Designing a nanobody against a Pseudomonas needle co-chaperone

Our target is an EscE/YscE/SsaE family type III secretion system needle protein co-chaperone from Pseudomonas.

The target sequence, possibly one domain of the protein: MMTALEQRLRREGAGYHTQLCNRLEQAQNDCKRRLQQGANPTQYQQWQQEAQAIDAALSILNTLKGAL

The starting nanobody, numbered sequentially along the chain: QVQLVESGGGVVQPGRSLRLSCAASGSISDLLTMGWYRQAPGKQRELVASIIVLVDLPNYADSVKGRFTISRDNSKNTMYLQMNSLKPEDTAVYYCYAAMLPKGSSGPGDAYRYWGQGTQVTVSS

Computed backbone of the complex, before any changes:
Amino acid sequence: MMTALEQRLRREGAGYHTQLCNRLEQAQNDCKRRLQQGANPTQYQQWQQEAQAIDAALSILNTLKGAL
Amino acid sequence: QVQLVESGGGVVQPGRSLRLSCAASGSISDLLTMGWYRQAPGKQRELVASIIVLVDLPNYADSVKGRFTISRDNSKNTMYLQMNSLKPEDTAVYYCYAAMLPKGSSGPGDAYRYWGQGTQVTVSS
Repeated sequence: MMTALEQRLRREGAGYHTQLCNRLEQAQNDCKRRLQQGANPTQYQQWQQEAQAIDAALSILNTLKGAL
Repeated sequence: QVQLVESGGGVVQPGRSLRLSCAASGSISDLLTMGWYRQAPGKQRELVASIIVLVDLPNYADSVKGRFTISRDNSKNTMYLQMNSLKPEDTAVYYCYAAMLPKGSSGPGDAYRYWGQGTQVTVSS
């Protein structure tokens, strides 16, 4: 469990949660655009890994919202 | 601009441990991920471990799971890679990288990603 993230979510509330989700969704859209534009194999691997990281982060934030 | 400064590489015997450090400085308020890639002679660069900074979520390559641990010191924006039970196949140049959250309109893809200079890890009996 991410102690620092949980503490900040409790302190700052739903506004902070929304801010994080919005920024992560922007990063996700950027990754989708870069993958659609085509990339060399190394860039493709990096953008795929970044997209997976963003999906994982959004899933965690959604779970924490449900528990708050 | 972000600067990444790596340290901690060296020559060790199989089964021993090393700890790599990567200090990030500059415009780092919007870090999305930090992590480690490695490149062995004659091989392609591969992901070793990464961490999603905003949610403190680590991810590991299968070949290092259970042996390597990525962590961060939030007060210093320094990332560590604790490498235990080292094997000869872990021999490689290890690169720190960082990716930033984009702001507004997208720019060139590599404008949001930064690489360190690399540090050599050699595991030899």

Every structure and binding outcome here is a computed prediction, not an assay measurement.

We begin with the starting nanobody as the reference and mutate its binding loops: Asp30→Glu/Leu54→Tyr/Tyr112→Glu, in CDR1, CDR2 and CDR3 respectively. The reference has no reliable placement on the target, so we cannot say what the old residues touch. Carrying these mutations, the binder is predicted to be weaker. It too lacks a placement, leaving no contacts to explain why.

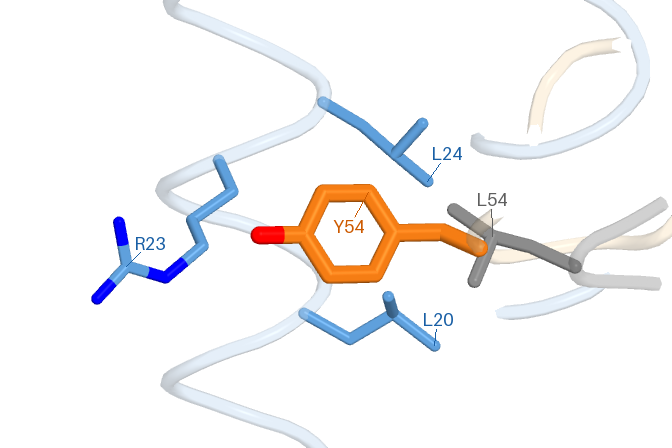
Leu54→Tyr near target Leu20, Arg23 and Leu24, with the old side chain gray, the new one orange and target residues blue. Each close-up shows one of several predicted models, with close polar atoms joined by dashes; only those that persist from model to model count as bonds in the text.

The next candidate enlarges side chains in CDR2 and CDR3 with Ile52→Trp/Val55→Ile/Leu101→Tyr/Gly107→Gln. Once these are introduced, predicted binding becomes weaker. The extra bulk yields no dependable pose, and we keep the reference.

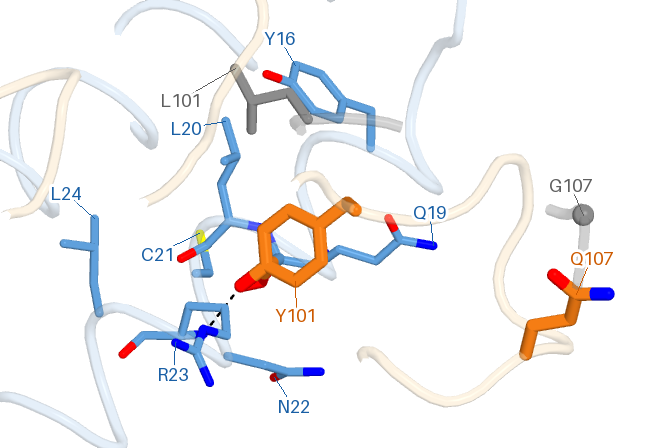
Leu101→Tyr/Gly107→Gln near target Tyr16, Leu20 and Arg23, with the old binder overlaid on the new pose.

Now take Leu101→Ile/Ser106→Arg, both in CDR3, where the old residues have no known partners. When this pair is modeled, the complex is about as stable as before. Ile101 rests against target Arg23 and Arg106 grazes target Arg34, apparently too little to matter. The reference stays.

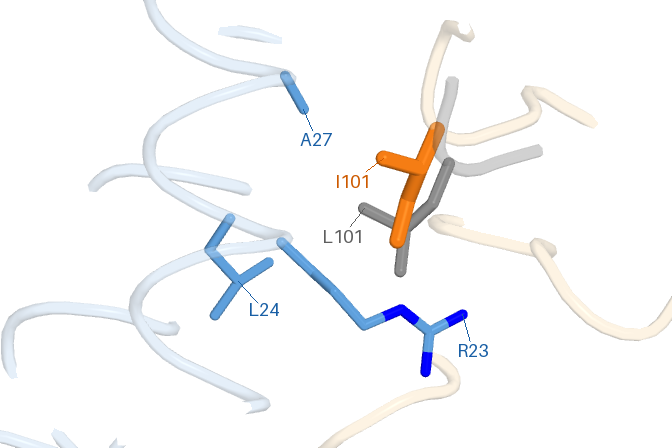
Leu101→Ile near target Arg23, Leu24 and Ala27.

Asp30→Gly/Leu54→Trp/Leu101→Phe/Lys103→Ile removes charges and adds aromatic rings across the loops. This form of the binder is expected to grip the target less tightly. A greasier surface does not settle it into any position, and we set it aside.

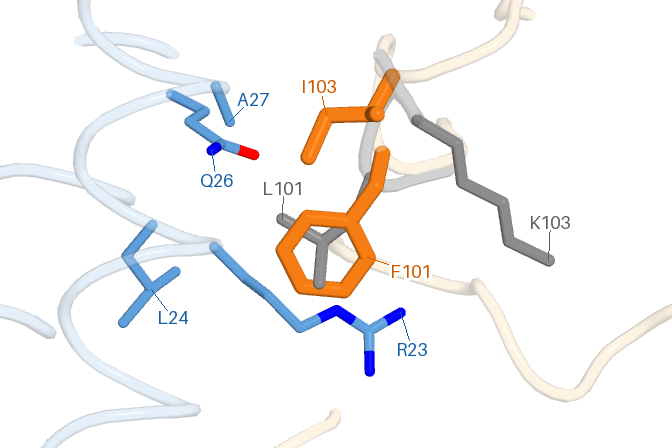
Leu101→Phe/Lys103→Ile near target Arg23, Gln26 and Ala27.

We turn to Ile52→Leu/Gly107→Asp/Tyr112→Arg, which reshapes a CDR2 side chain and puts opposite charges into CDR3. Predicted binding worsens. With neither design reliably docked, the cause is unclear.

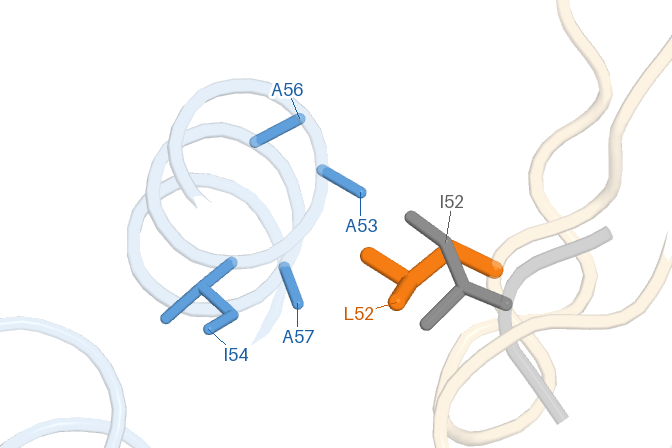
Ile52→Leu near target Ala53, Ile54 and Ala57.

Leu32→Arg/Pro108→Glu/Tyr112→Ser makes CDR1 and CDR3 more polar. Carrying these mutations, the binder is predicted to be much like the reference. Its position remains uncertain, and nothing is carried forward.

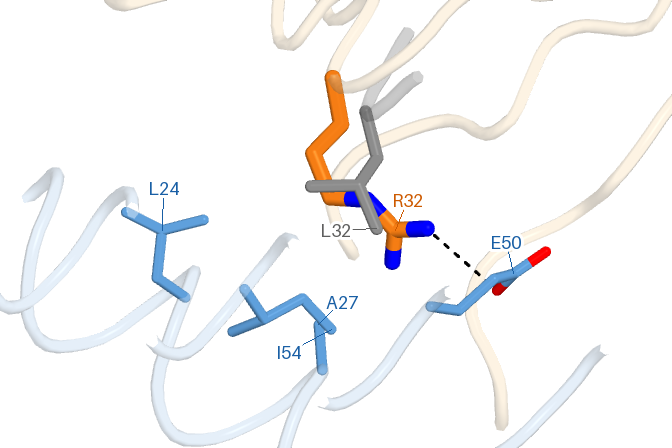
Leu32→Arg near target Leu24, Ala27 and Glu50.

Next comes Ile52→Tyr/Val55→Ile/Gly107→Phe, adding rings to CDR2 and CDR3. Once they are in, the modeled binder becomes weaker. No trustworthy interface emerges to tell us which mutation is responsible.

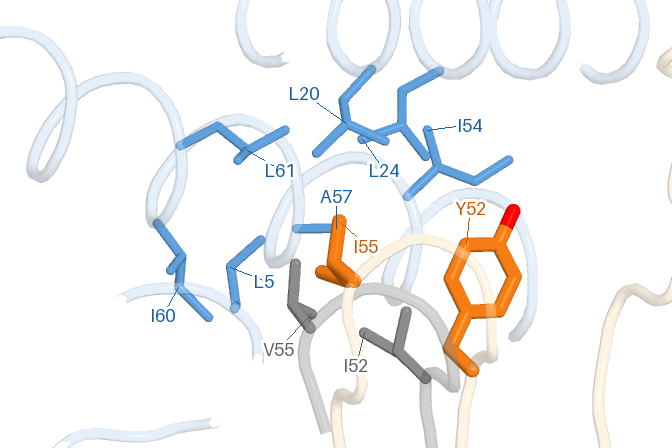
Ile52→Tyr/Val55→Ile near target Leu5, Ile54, Ala57 and Leu61.

Val55→Ile/Pro108→Leu slightly enlarges a CDR2 residue and removes a rigid proline from CDR3. When we model it, the complex is essentially unaffected. The pose stays unresolved, and the starting nanobody remains our reference.

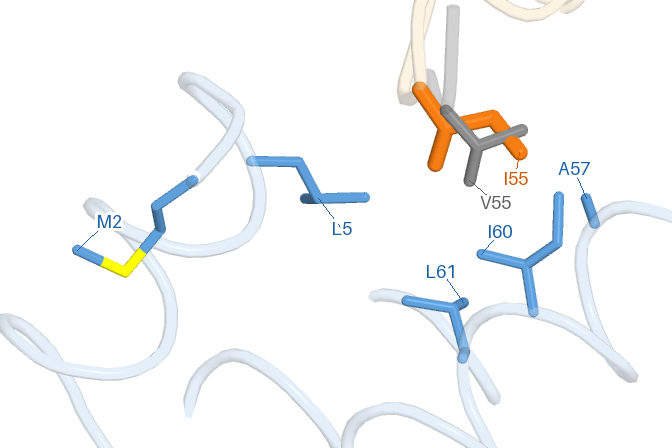
Val55→Ile near target Leu5, Ala57 and Leu61.

Consider Leu54→Glu/Gly109→Tyr/Asp110→Glu/Ala111→Leu, which puts an acid in CDR2 and rewrites a stretch of CDR3, again at positions without established contacts. This form is predicted to grip the target far more tightly, and it becomes the reference.

Now we have an interface to read. Glu54 forms a salt bridge with target Arg8, hydrogen bonds to target Tyr16 and lies against target Leu20. In CDR3, Tyr109 meets target Gln26, while Glu110 only brushes target Asp30, Arg33 and Arg34. Leu111 covers target Ala27 and Asp30 and makes a backbone hydrogen bond with target Arg34. A matched charge on one loop and larger packing groups on another plausibly anchor the binder, though we cannot divide the credit.

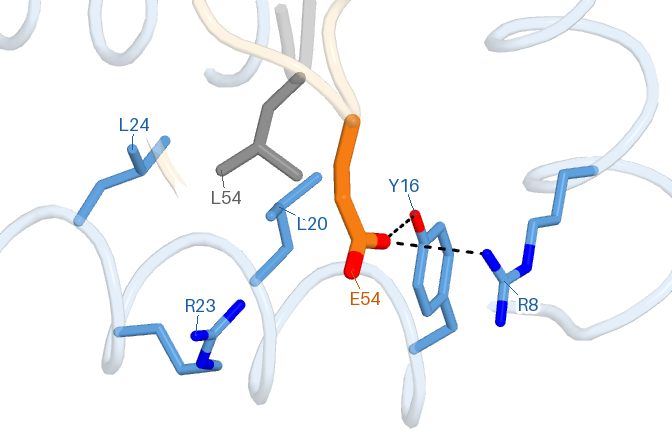
Leu54→Glu near target Arg8, Tyr16 and Leu20.

From here we try Leu32→Glu/Ile52→Arg/Tyr109→Phe/Glu110→Gly. Binder Leu32 touches target Leu24, and binder Ile52 sits on target Ala53, Ile54 and Ala57; Tyr109 and Glu110 have the contacts we just saw. Predicted binding worsens sharply, and the defined pose is lost. Placing charges against nonpolar helix surfaces is a likely cause, since they must shed water with little in return.

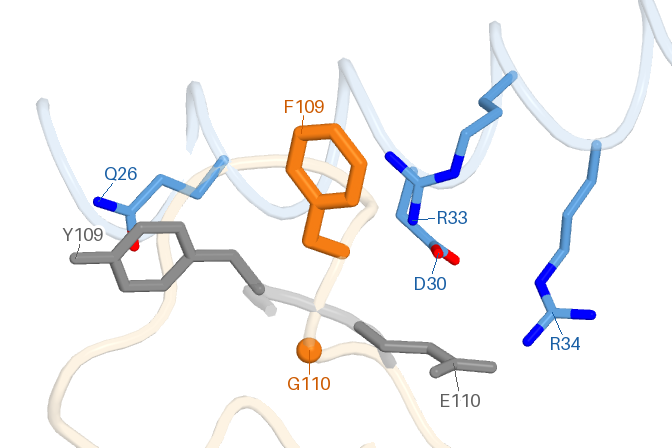
Tyr109→Phe/Glu110→Gly near target Gln26, Asp30, Arg33 and Arg34, with the variant overlaid on the earlier pose.

In Val55→Asn/Leu101→Val, the old valine nestles among target Leu5, Ala57 and Leu61, while the old leucine lies on target Arg23 and shares a backbone hydrogen bond with it. Carrying this pair, the binder is predicted to be much weaker, and it no longer docks reliably. An amide probably suits that oily patch poorly, and the shorter Val101 may also give up packing.

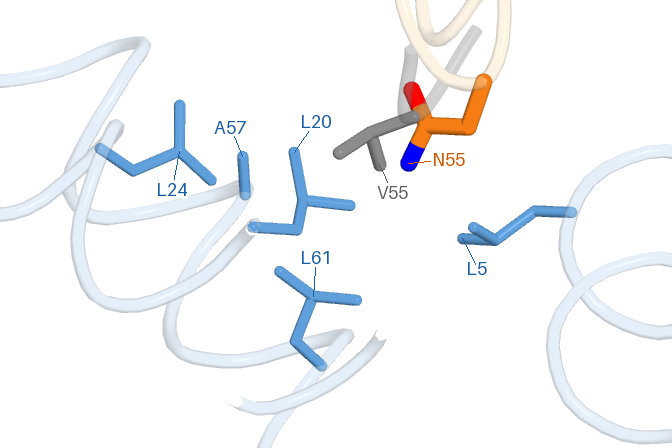
Val55→Asn near target Leu5, Ala57 and Leu61, with the variant overlaid on the earlier pose.

Glu54→Leu/Val55→Trp/Asn59→Leu/Tyr109→Gln changes the partner of target Arg8 and Tyr16, the valine in that patch, a residue skimming target Ala53, and the ring on target Gln26. Once these are introduced, predicted binding becomes far weaker, with no settled pose. Leucine cannot replace the acid's polar bonds, and tryptophan may crowd the patch; either could contribute.

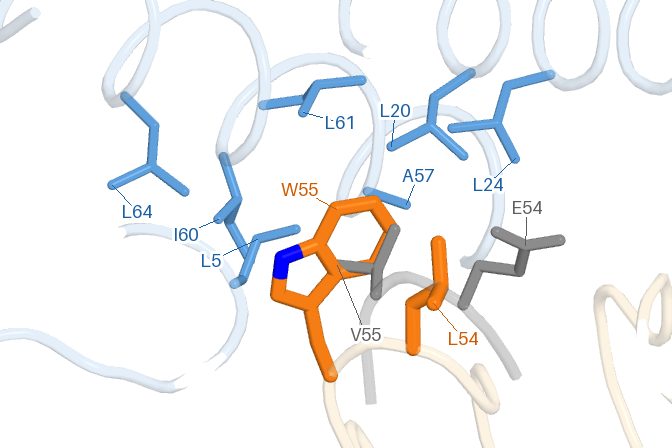
Glu54→Leu/Val55→Trp near target Leu5, Leu20, Ala57 and Leu61.

Asp56→Gly/Ala99→Thr alters CDR2 and CDR3 residues that have no consistent contact with the target. When it is modeled, the complex is stabilized, and we adopt this candidate as the reference. Gly56 still makes no steady contact, but Thr99 packs against target Glu50 and hydrogen bonds to it, as binder Thr33 now does too. Framework Tyr37 gains a hydrogen bond to target Gln49. Meanwhile binder Arg113 loses both its salt bridge to target Asp30 and its unfavorable closeness to target Arg34. Hydroxyl groups around the glutamate may explain the gain, although Gly56 could help by loosening its loop.

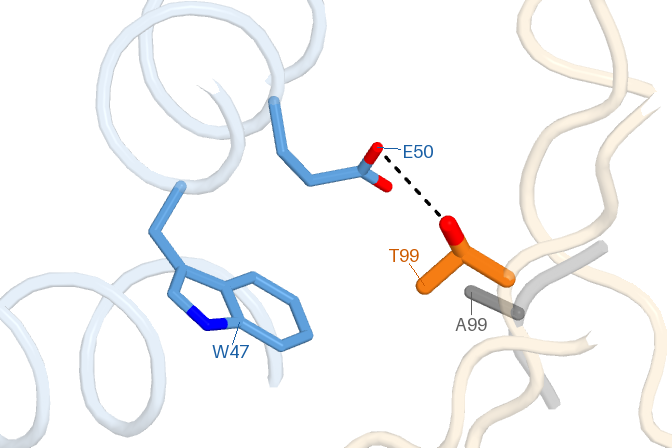
Ala99→Thr near target Trp47 and Glu50.

Now for Ile52→Leu/Leu57→Phe/Asn59→Ala/Glu110→Asp. Binder Ile52, Leu57 and Asn59 line one target helix, together covering its Ala53, Ile54, Ala56, Ala57 and Ile60; Glu110 remains a glancing contact. This form is expected to grip far less tightly, and its placement becomes uncertain. The alanine-rich surface may demand a close fit in shape, so hydrophobicity alone would not suffice.

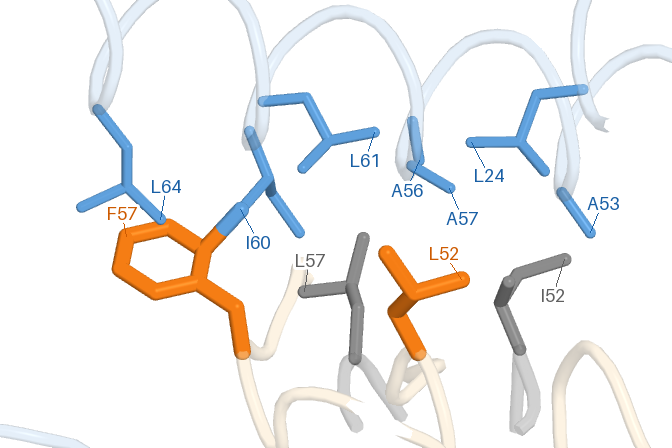
Ile52→Leu/Leu57→Phe near target Ala53, Ala56, Ala57 and Ile60.

With Thr33→Ser/Pro58→Ile/Pro108→Arg, we trim a CDR1 residue bonded to target Glu50 and replace prolines that make no steady contact. Predicted binding improves, and this becomes the reference. Ser33 keeps the hydrogen bond, and Ile58 finds no regular partner. Arg108 forms a salt bridge with target Asp30 and packs along target Arg33, despite their like charges.

Elsewhere, binder Leu32, Leu101 and Leu111 pick up target Ala27, Gln26 and Cys31, respectively. The binder gives up its Ile52 contact with target Ile54, the Thr99 hydrogen bond and the backbone bond at Leu101. The new salt bridge and repacking plausibly outweigh those losses.

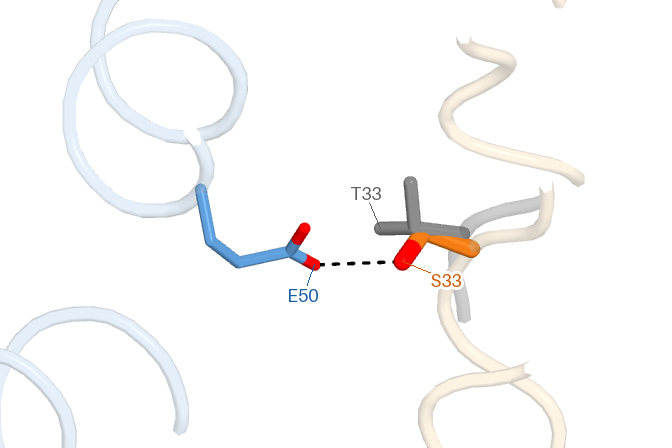
Thr33→Ser beside target Glu50.

Our next candidate is Leu32→Ile/Asn59→Asp/Arg113→Leu. Binder Leu32 rests on target Ala27, Asn59 just reaches target Ala53, and Arg113 by now pairs with target Glu50. Carrying these mutations, the binder is predicted to be far weaker. Ile32 retains its contact, Asp59 has none that lasts, and Leu113 lies on target Gln46 and Trp47. Binder Arg108 also lets go of target Asp30 and Arg33. The new packing probably cannot repay the lost salt bridges.

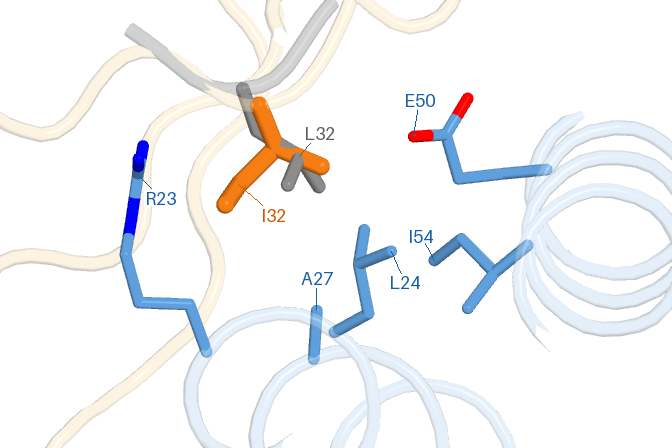
Leu32→Ile near target Leu24, Ala27 and Glu50.

Leu32→Asp/Arg108→His/Tyr109→Leu replaces the binder's partners for target Ala27, Asp30 and Gln26. Once it is introduced, modeled binding becomes much weaker. Asp32 sits near the like charge of target Glu50, and His108 makes no lasting contact, though Leu109 still meets target Gln26. Binder Asp30 and Leu31 lose their backbone hydrogen bonds with target Arg23, and Leu101 leaves target Gln26. Added repulsion and a missing salt bridge are the likely costs.

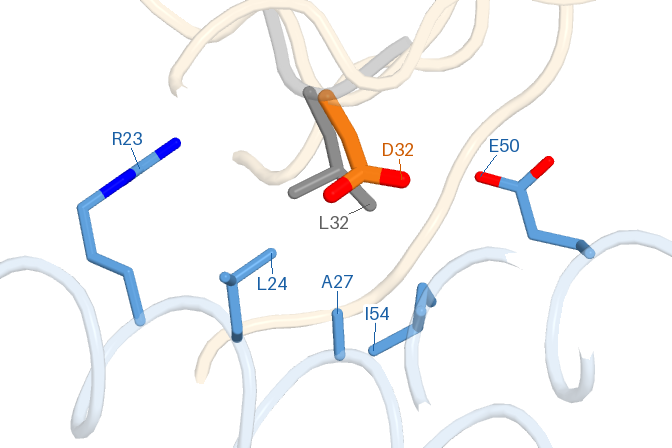
Leu32→Asp near target Ala27 and Glu50.

In Asp30→Asn/Leu57→Ile/Leu101→Asn, the old aspartate has a backbone bond with target Arg23. Binder Leu57 covers target Ala56, Ala57 and Ile60, and Leu101 spans target Arg23, Gln26 and Ala27. When this candidate is modeled, the complex is strongly destabilized. Asn30 keeps its bond, but Ile57 loses target Ala56, and Asn101 trades its packing for a hydrogen bond to target Asp30, whose salt bridge with binder Arg108 disappears. Binder Val55 shifts from target Ala57 to Leu20, while Tyr109 and Leu111 gain contacts with target Arg33 and Arg34. Those gains apparently cannot offset the lost packing and charge pairing.

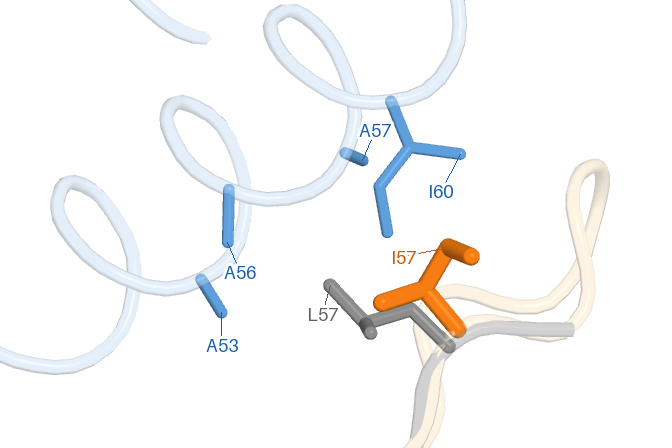
Leu57→Ile near target Ala56, Ala57 and Ile60.

The best predicted design is therefore the reference we already hold, carrying Thr33→Ser/Leu54→Glu/Asp56→Gly/Pro58→Ile/Ala99→Thr/Pro108→Arg/Gly109→Tyr/Asp110→Glu/Ala111→Leu. It has a confidently modeled interface and is expected to bind far better than the start.

Its sequence: QVQLVESGGGVVQPGRSLRLSCAASGSISDLLSMGWYRQAPGKQRELVASIIVEVGLINYADSVKGRFTISRDNSKNTMYLQMNSLKPEDTAVYYCYATMLPKGSSGRYELYRYWGQGTQVTVSS

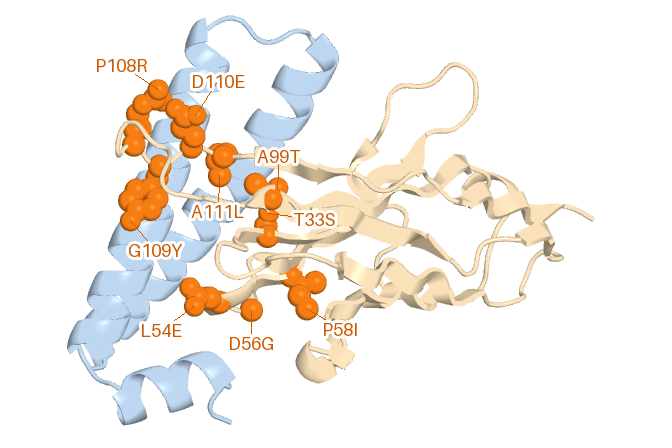
The whole final complex, with the target pale blue, the binder pale orange and side chains that differ from the start as orange spheres.

So what does this target want? The predictions favor closely fitting aliphatic side chains on its helices: binder Ile52, Val55 and Leu57 across target Leu5 and the Ala53 to Leu61 stretch, and binder Leu32, Leu101 and Leu111 around target Ala27, with Tyr109 on target Gln26. They favor arginines at binder positions 108 and 113 to meet target Asp30 and Glu50, and a small hydroxyl at 33 for that same glutamate, with binder Thr99 packed alongside.

The CDR1 backbone holds target Arg23, while framework Tyr37, Leu47 and Trp115 cover target Gln46 and Gln49. Binder Glu54 arrives with the large predicted gain, though in the final model it only packs on target Leu20.

The predictions disfavor charged or polar groups at binder positions 32, 52, 55 and 101 once this interface has formed, as well as large rings at 55 or 57 and the loss of either arginine salt bridge. Every mutation was tested in company, so these preferences are inferences from combinations.